The binder covers a patch of the target where helices meet loops, with a hydrophobic center and a rim of polar and charged side chains. The target is a bacterial protein annotated as a stage 0 sporulation protein A homolog.

Target sequence: MIDIYYVEDDENIARIVKEYLEQRSCRVSVFHTIAAAQKAFEGHVPAAALVDWNMPDGRGDSLCRWIRSRWKELPLIFLTVRGDSRDIVSGFENGADDYVVKPFELEVLYSRVRALLRRAGNVPEQYLSCDSVRLDQNRMMVFCGEEEITLSQSEYQLLLLLIRNKGKTVTRERILQQLWDSNGSYVNDNTLTVTMKRLREKLHNPSCIKTIRSFGYRMEDTL

Starting binder, a 63-residue miniprotein: SRREIERAIQAFADEMIRMYREEGIDNVPRDTLLALARSYGLSPRDAYYGYMIYKEELRRLQQ

The target's Ile13, Ile16, Val17 and Leu106 form the center, which Pro103 and Phe104 extend into a loop. The binder lays its third helix across this surface, packing Tyr48, Tyr49, Met52 and Ile53 against it. At the rim, binder Tyr51 hydrogen-bonds to target Asp10 and Asn12, while binder Arg45, Lys55, Glu56 and Arg59 form salt bridges with target Glu107, Asp10, Lys102 and Asp9, respectively.

All structures here are predictions, and designs are ranked by a computational score, not by experiment. Every edit is to the binder, and each variant is built on and compared with the best design so far. In close-ups, old side chains are gray, new ones orange and target residues blue.

## Trial 1: Arg45 and Tyr51

R45N with Y51I ranked worse. Arg45 had rested on target Leu106 while pairing with Glu107, and Tyr51 had supplemented its hydrogen bonds by packing on target Asp10, Asn12 and Ile13. Asparagine lacks the charge and isoleucine the hydroxyl, so either loss could matter. The variant had no confident pose from which to read new contacts.

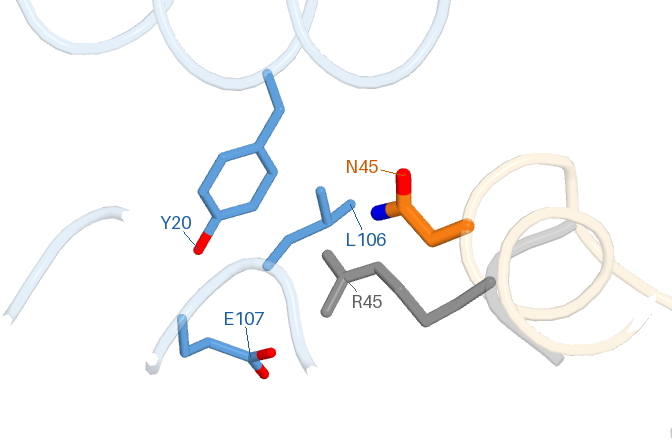
R45N with target Tyr20, Leu106 and Glu107. Only one of the repeated predictions is pictured each time, with dashes for its possible hydrogen bonds; the description keeps to bonds found in a majority of the models.

## Trial 2: Ala13 and Tyr51

A13L with Y51I ranked worse, again without a reliable placement. Binder Ala13, in the first helix, had no steady contact with the target. Suspicion therefore falls on the loss of the tyrosine, although a larger residue at position 13 might also disturb the binder's own fold.

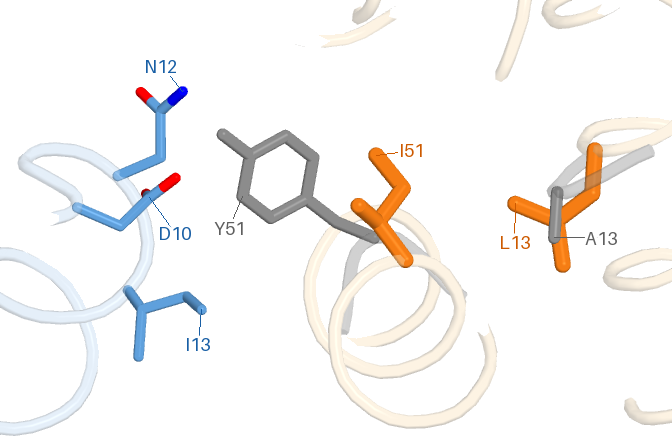
Y51I and A13L, laid onto the earlier pose, with target Asp10, Asn12 and Ile13.

## Trial 3: Thr32 and Tyr51

T32L with Y51L ranked worse, and its pose was uncertain. Thr32, in the binder's second helix, had not consistently touched the target. Leucine branches farther from the backbone than isoleucine and suits a helix better, but its side chain is equally unable to hydrogen-bond to target Asp10 and Asn12, which may be the shared problem.

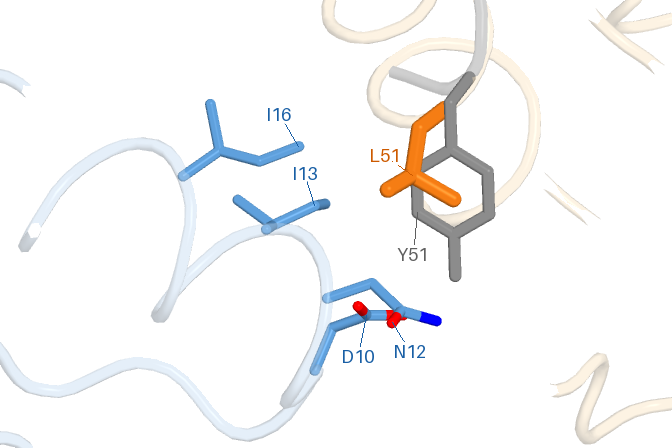
Y51L with target Asp10, Asn12, Ile13 and Ile16.

## Trial 4: Tyr51 and Arg59

Y51R with R59I ranked worse. An arginine at 51 could in principle pair with target Asp10, but no dependable pose emerged to support that idea. Its flexible chain may substitute poorly for a flat ring. The variant also gave up Arg59, which had paired with target Asp9 and packed on Asn54, so the effects cannot be separated.

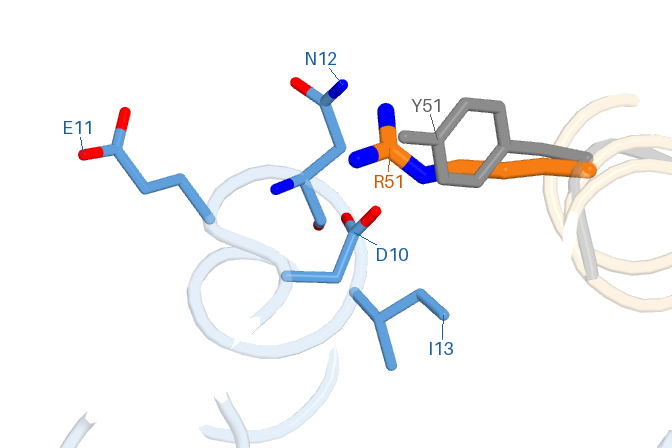
Y51R, laid onto the earlier pose, with target Asp10, Glu11, Asn12 and Ile13.

## Trial 5: Tyr49 and Tyr51

Y49N with Y51N ranked worse and could not be placed with confidence. Tyr49 had lain against target Pro103 and Phe104, both natural partners for an aromatic ring. Asparagine can form hydrogen bonds, but it is probably too small and polar to cover that loop, and too short to reproduce the reach of Tyr51.

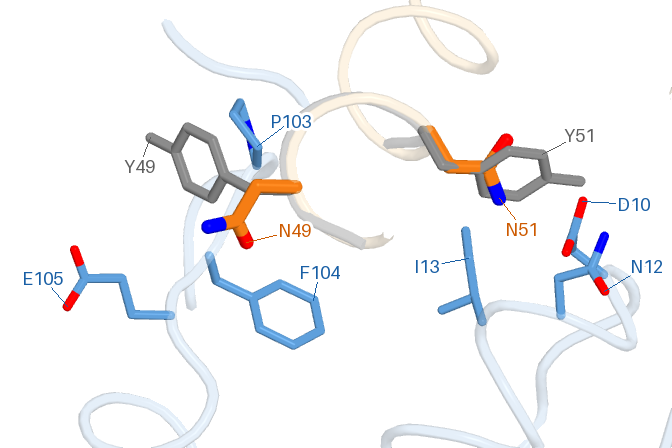
Y51N and Y49N, laid onto the earlier pose, with target Asp10, Asn12, Ile13, Pro103, Phe104 and Glu105.

## Trial 6: Ser1 and Arg45

S1Q with R45Q ranked about the same, leaving the starting design in place. Binder position 1 made no steady contact in either form. Gln45 only grazed target Tyr20 and Leu106, and the salt bridge to Glu107 was gone. Elsewhere, binder Tyr48 picked up target Phe104, while Arg59 lost its pairing with target Asp9. These salt bridges appear dispensable, as exposed ion pairs often are when water competes for them.

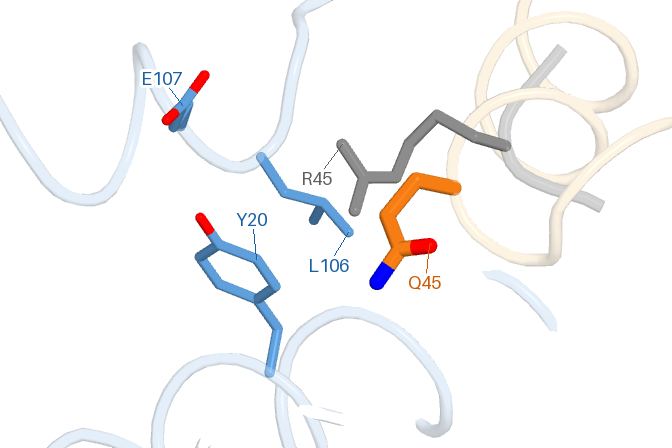
R45Q with target Tyr20, Leu106 and Glu107.

## Trial 7: Arg45 and Tyr48

R45P with Y48L ranked far better and became the running best. Tyr48 had packed on target Ile16, Val17 and Leu106, whereas Leu48 met Ile13, Ile16 and Leu106. A compact side chain with no hydroxyl to satisfy plausibly suits this aliphatic center. Pro45 kept contact with target Leu106 without a salt bridge, and it lies near the start of its helix, where proline is generally tolerated.

The changes spread further. Binder Arg2 and Arg30 formed salt bridges with target Glu105 and Glu19, respectively, and the backbone of binder Val28 hydrogen-bonded to target Asn12, while Arg59 parted from target Asp9. The binder may have settled slightly differently, but neither edit can take the credit alone.

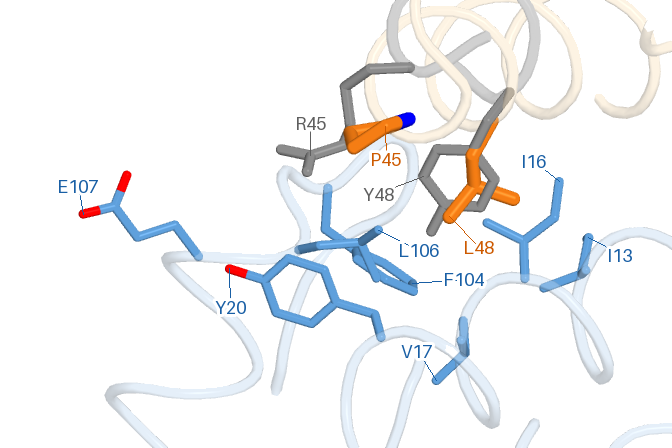
Y48L and R45P with target Ile13, Ile16, Val17, Tyr20, Phe104, Leu106 and Glu107.

## Trial 8: Tyr49 and Met52

Y49G with M52G ranked far worse, with no trustworthy pose. Between them, Tyr49 and Met52 had covered the target loop from Lys102 to Glu105, and the methionine also reached target Ile13. Glycine leaves no side chain to pack and tends to destabilize helices, so both the contact surface and its support probably suffered.

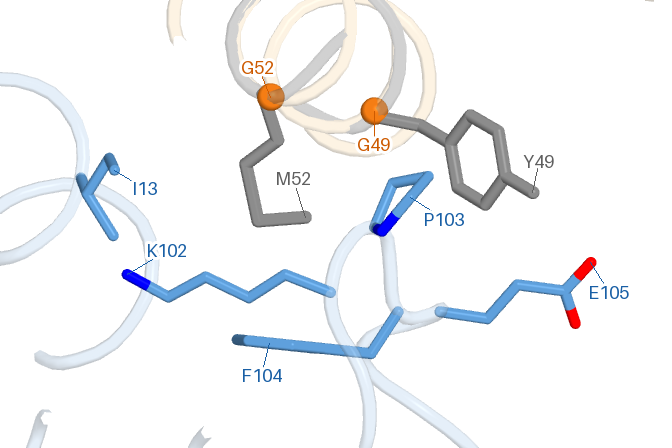
M52G and Y49G, laid onto the earlier pose, with target Ile13, Lys102, Pro103, Phe104 and Glu105.

## Trial 9: Arg30 and Tyr51

R30E with Y51E ranked far worse. Arg30, in the binder's second helix, had paired with target Glu19 and packed on target Arg15 despite their like charges. Glutamate might suit Arg15, but it would face Glu19, just as a glutamate at 51 would face target Asp10. Repulsion and the lost ring are plausible causes, though the pose was too uncertain to tell.

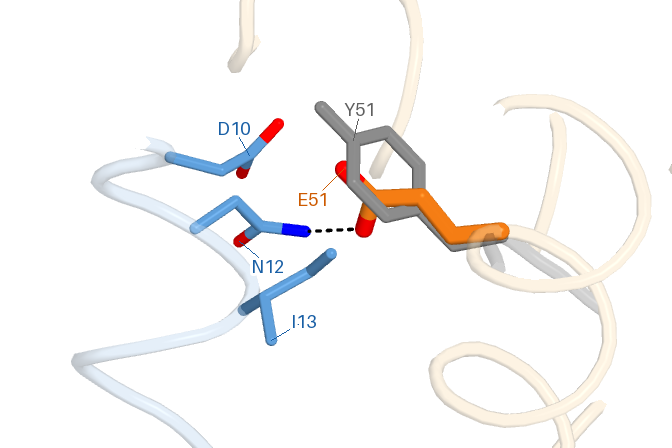
Y51E with target Asp10, Asn12 and Ile13.

## Trial 10: Pro44 and Tyr51

P44E with Y51L ranked far worse. Pro44 had only brushed target Ile16, and its replacement brought a negative charge close to target Glu19. Leu51 packed on target Asn12 alone, without the tyrosine's hydrogen bonds, and binder Met52 lost target Ile13. New packing by binder Leu48 on target Val17 and by Lys55 on target Asp10 apparently did not compensate.

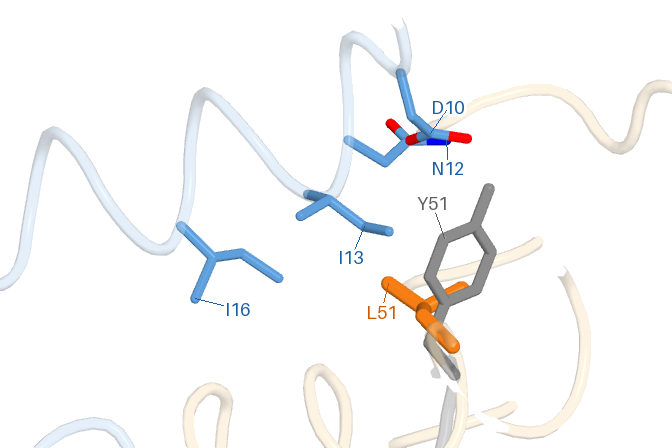
Y51L with target Asp10, Asn12, Ile13 and Ile16.

## Trial 11: Leu48 and Arg59

L48I with R59E ranked worse. Ile48 retained the leucine's partners and added target Asn12, while position 59 lost only a glancing contact with target Asn54. The contacts do not explain the result. Isoleucine's weaker preference for helices could contribute, as could an added negative charge toward the target's acidic rim.

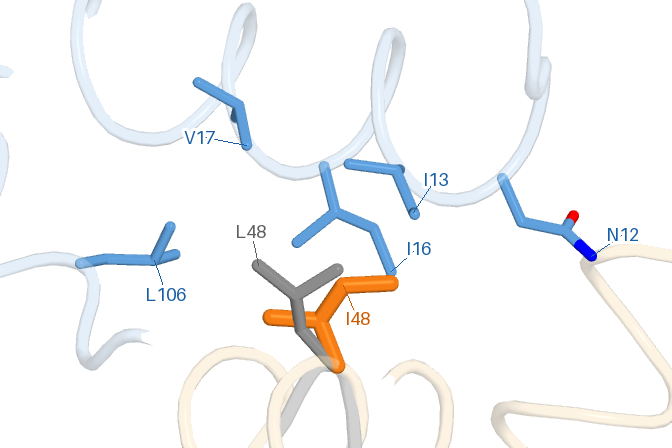
L48I with target Asn12, Ile13, Ile16, Val17 and Leu106.

## Trial 12: Glu22 and Tyr51

E22A with Y51L ranked worse. Binder position 22, in the first helix, had no stable contact before or after. Leu51 packed on target Asn12 and Ile13 but made no hydrogen bonds, and binder Leu48, Met52 and Lys55 changed contacts as in trial 10. Packing alone seems insufficient at 51. The milder drop also suggests that Glu44 added a penalty in that earlier variant.

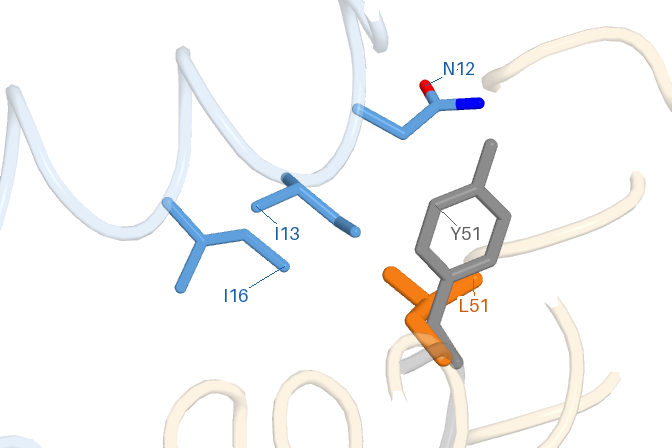
Y51L, with the old binder laid onto the new pose, beside target Asn12, Ile13 and Ile16.

## Trial 13: Asn27 and Tyr51

N27D with Y51I ranked far worse. Neither residue at binder loop position 27 held a contact with the target, and Ile51 scarcely reached target Ile13 and Ile16. Binder Lys55 gained packing on target Asp10, but Val28 lost its backbone hydrogen bond to target Asn12. That asparagine was thus deprived of both the loop and the tyrosine, a likely cost to which either edit could have contributed.

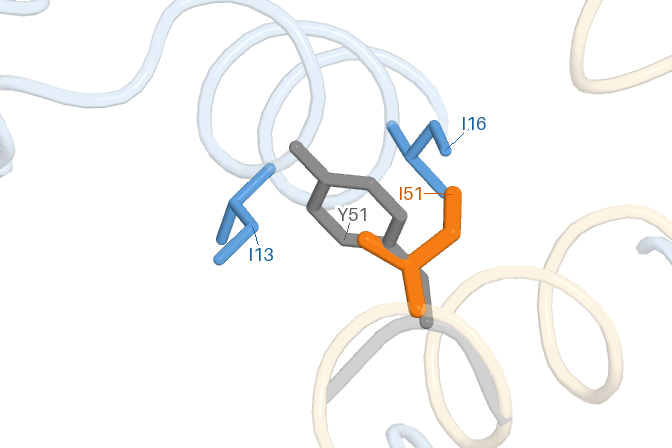
Y51I, with the old binder laid onto the new pose, beside target Ile13 and Ile16.

## Trial 14: Leu34 and Leu48

L34R with L48R ranked far worse and yielded no confident complex. Binder Leu34, in the second helix, had merely skimmed target Ile16, but Leu48 sat among target Ile13, Ile16 and Leu106. Arginine there would have to shed water with no polar partner in return. That is the likelier cause, although Arg34 may add to it.

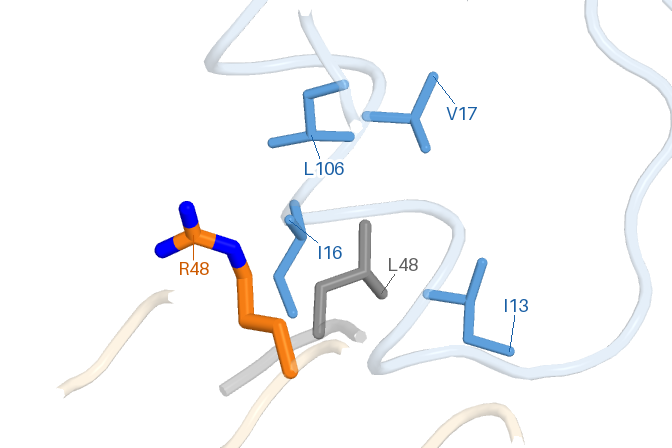
L48R with target Ile13, Ile16, Val17 and Leu106.

## Trial 15: Val28 and Glu56

V28I with E56I ranked better. Ile28 preserved the hydrogen bond to target Asn12, which comes from the backbone. Glu56, paired with target Lys102 at the start, by now only packed on target Val81. Ile56 packed on both, perhaps exploiting the lysine's hydrocarbon stem. This is the visible gain, though the edits were not tested separately.

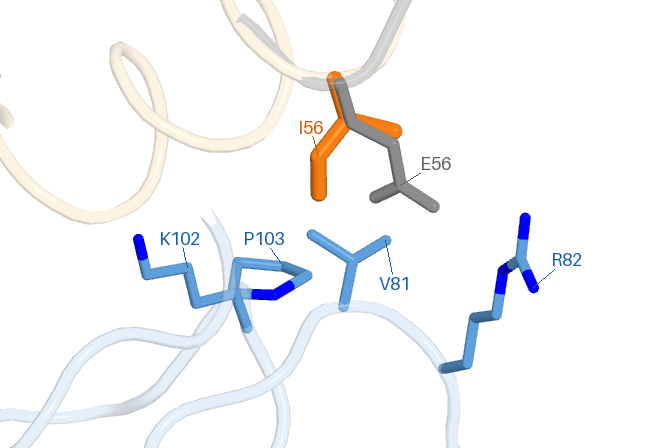
E56I with target Val81, Arg82, Lys102 and Pro103.

## What the target favors

The last variant is the overall best. It carries V28I, R45P, Y48L and E56I and ranks far above the start.

Final binder: SRREIERAIQAFADEMIRMYREEGIDNIPRDTLLALARSYGLSPPDALYGYMIYKIELRRLQQ

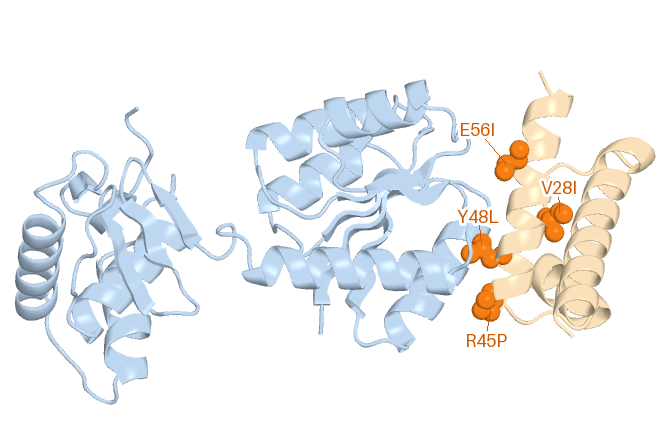
The final complex, with the target pale blue, the binder pale orange and side chains that differ from the start as orange spheres.

The predictions favor a helix with a largely nonpolar face. Binder Leu48 fills the center at target Ile13, Ile16 and Leu106, with Pro45 alongside on target Tyr20 and Leu106. An aromatic Tyr49 and hydrophobic Met52 and Ile53 cover the target loop around Pro103, and binder Ile56 extends the packing to target Val81 and Lys102.

At the rim, the predictions favor tyrosine at 51, which both packs and hydrogen-bonds at target Asp10 and Asn12. Every variant replacing it ranked lower, though each carried a second edit. The best design also offers the backbone of residue 28 to target Asn12, and positive charges at 30 and 55 to target Glu19 and Asp10, respectively. The starting salt bridges to target Asp9 and Glu107 appear optional. The rankings argue against charge in the hydrophobic center, glycine or small polar residues in place of the large packing side chains, and acidic residues facing target Asp10 or Glu19.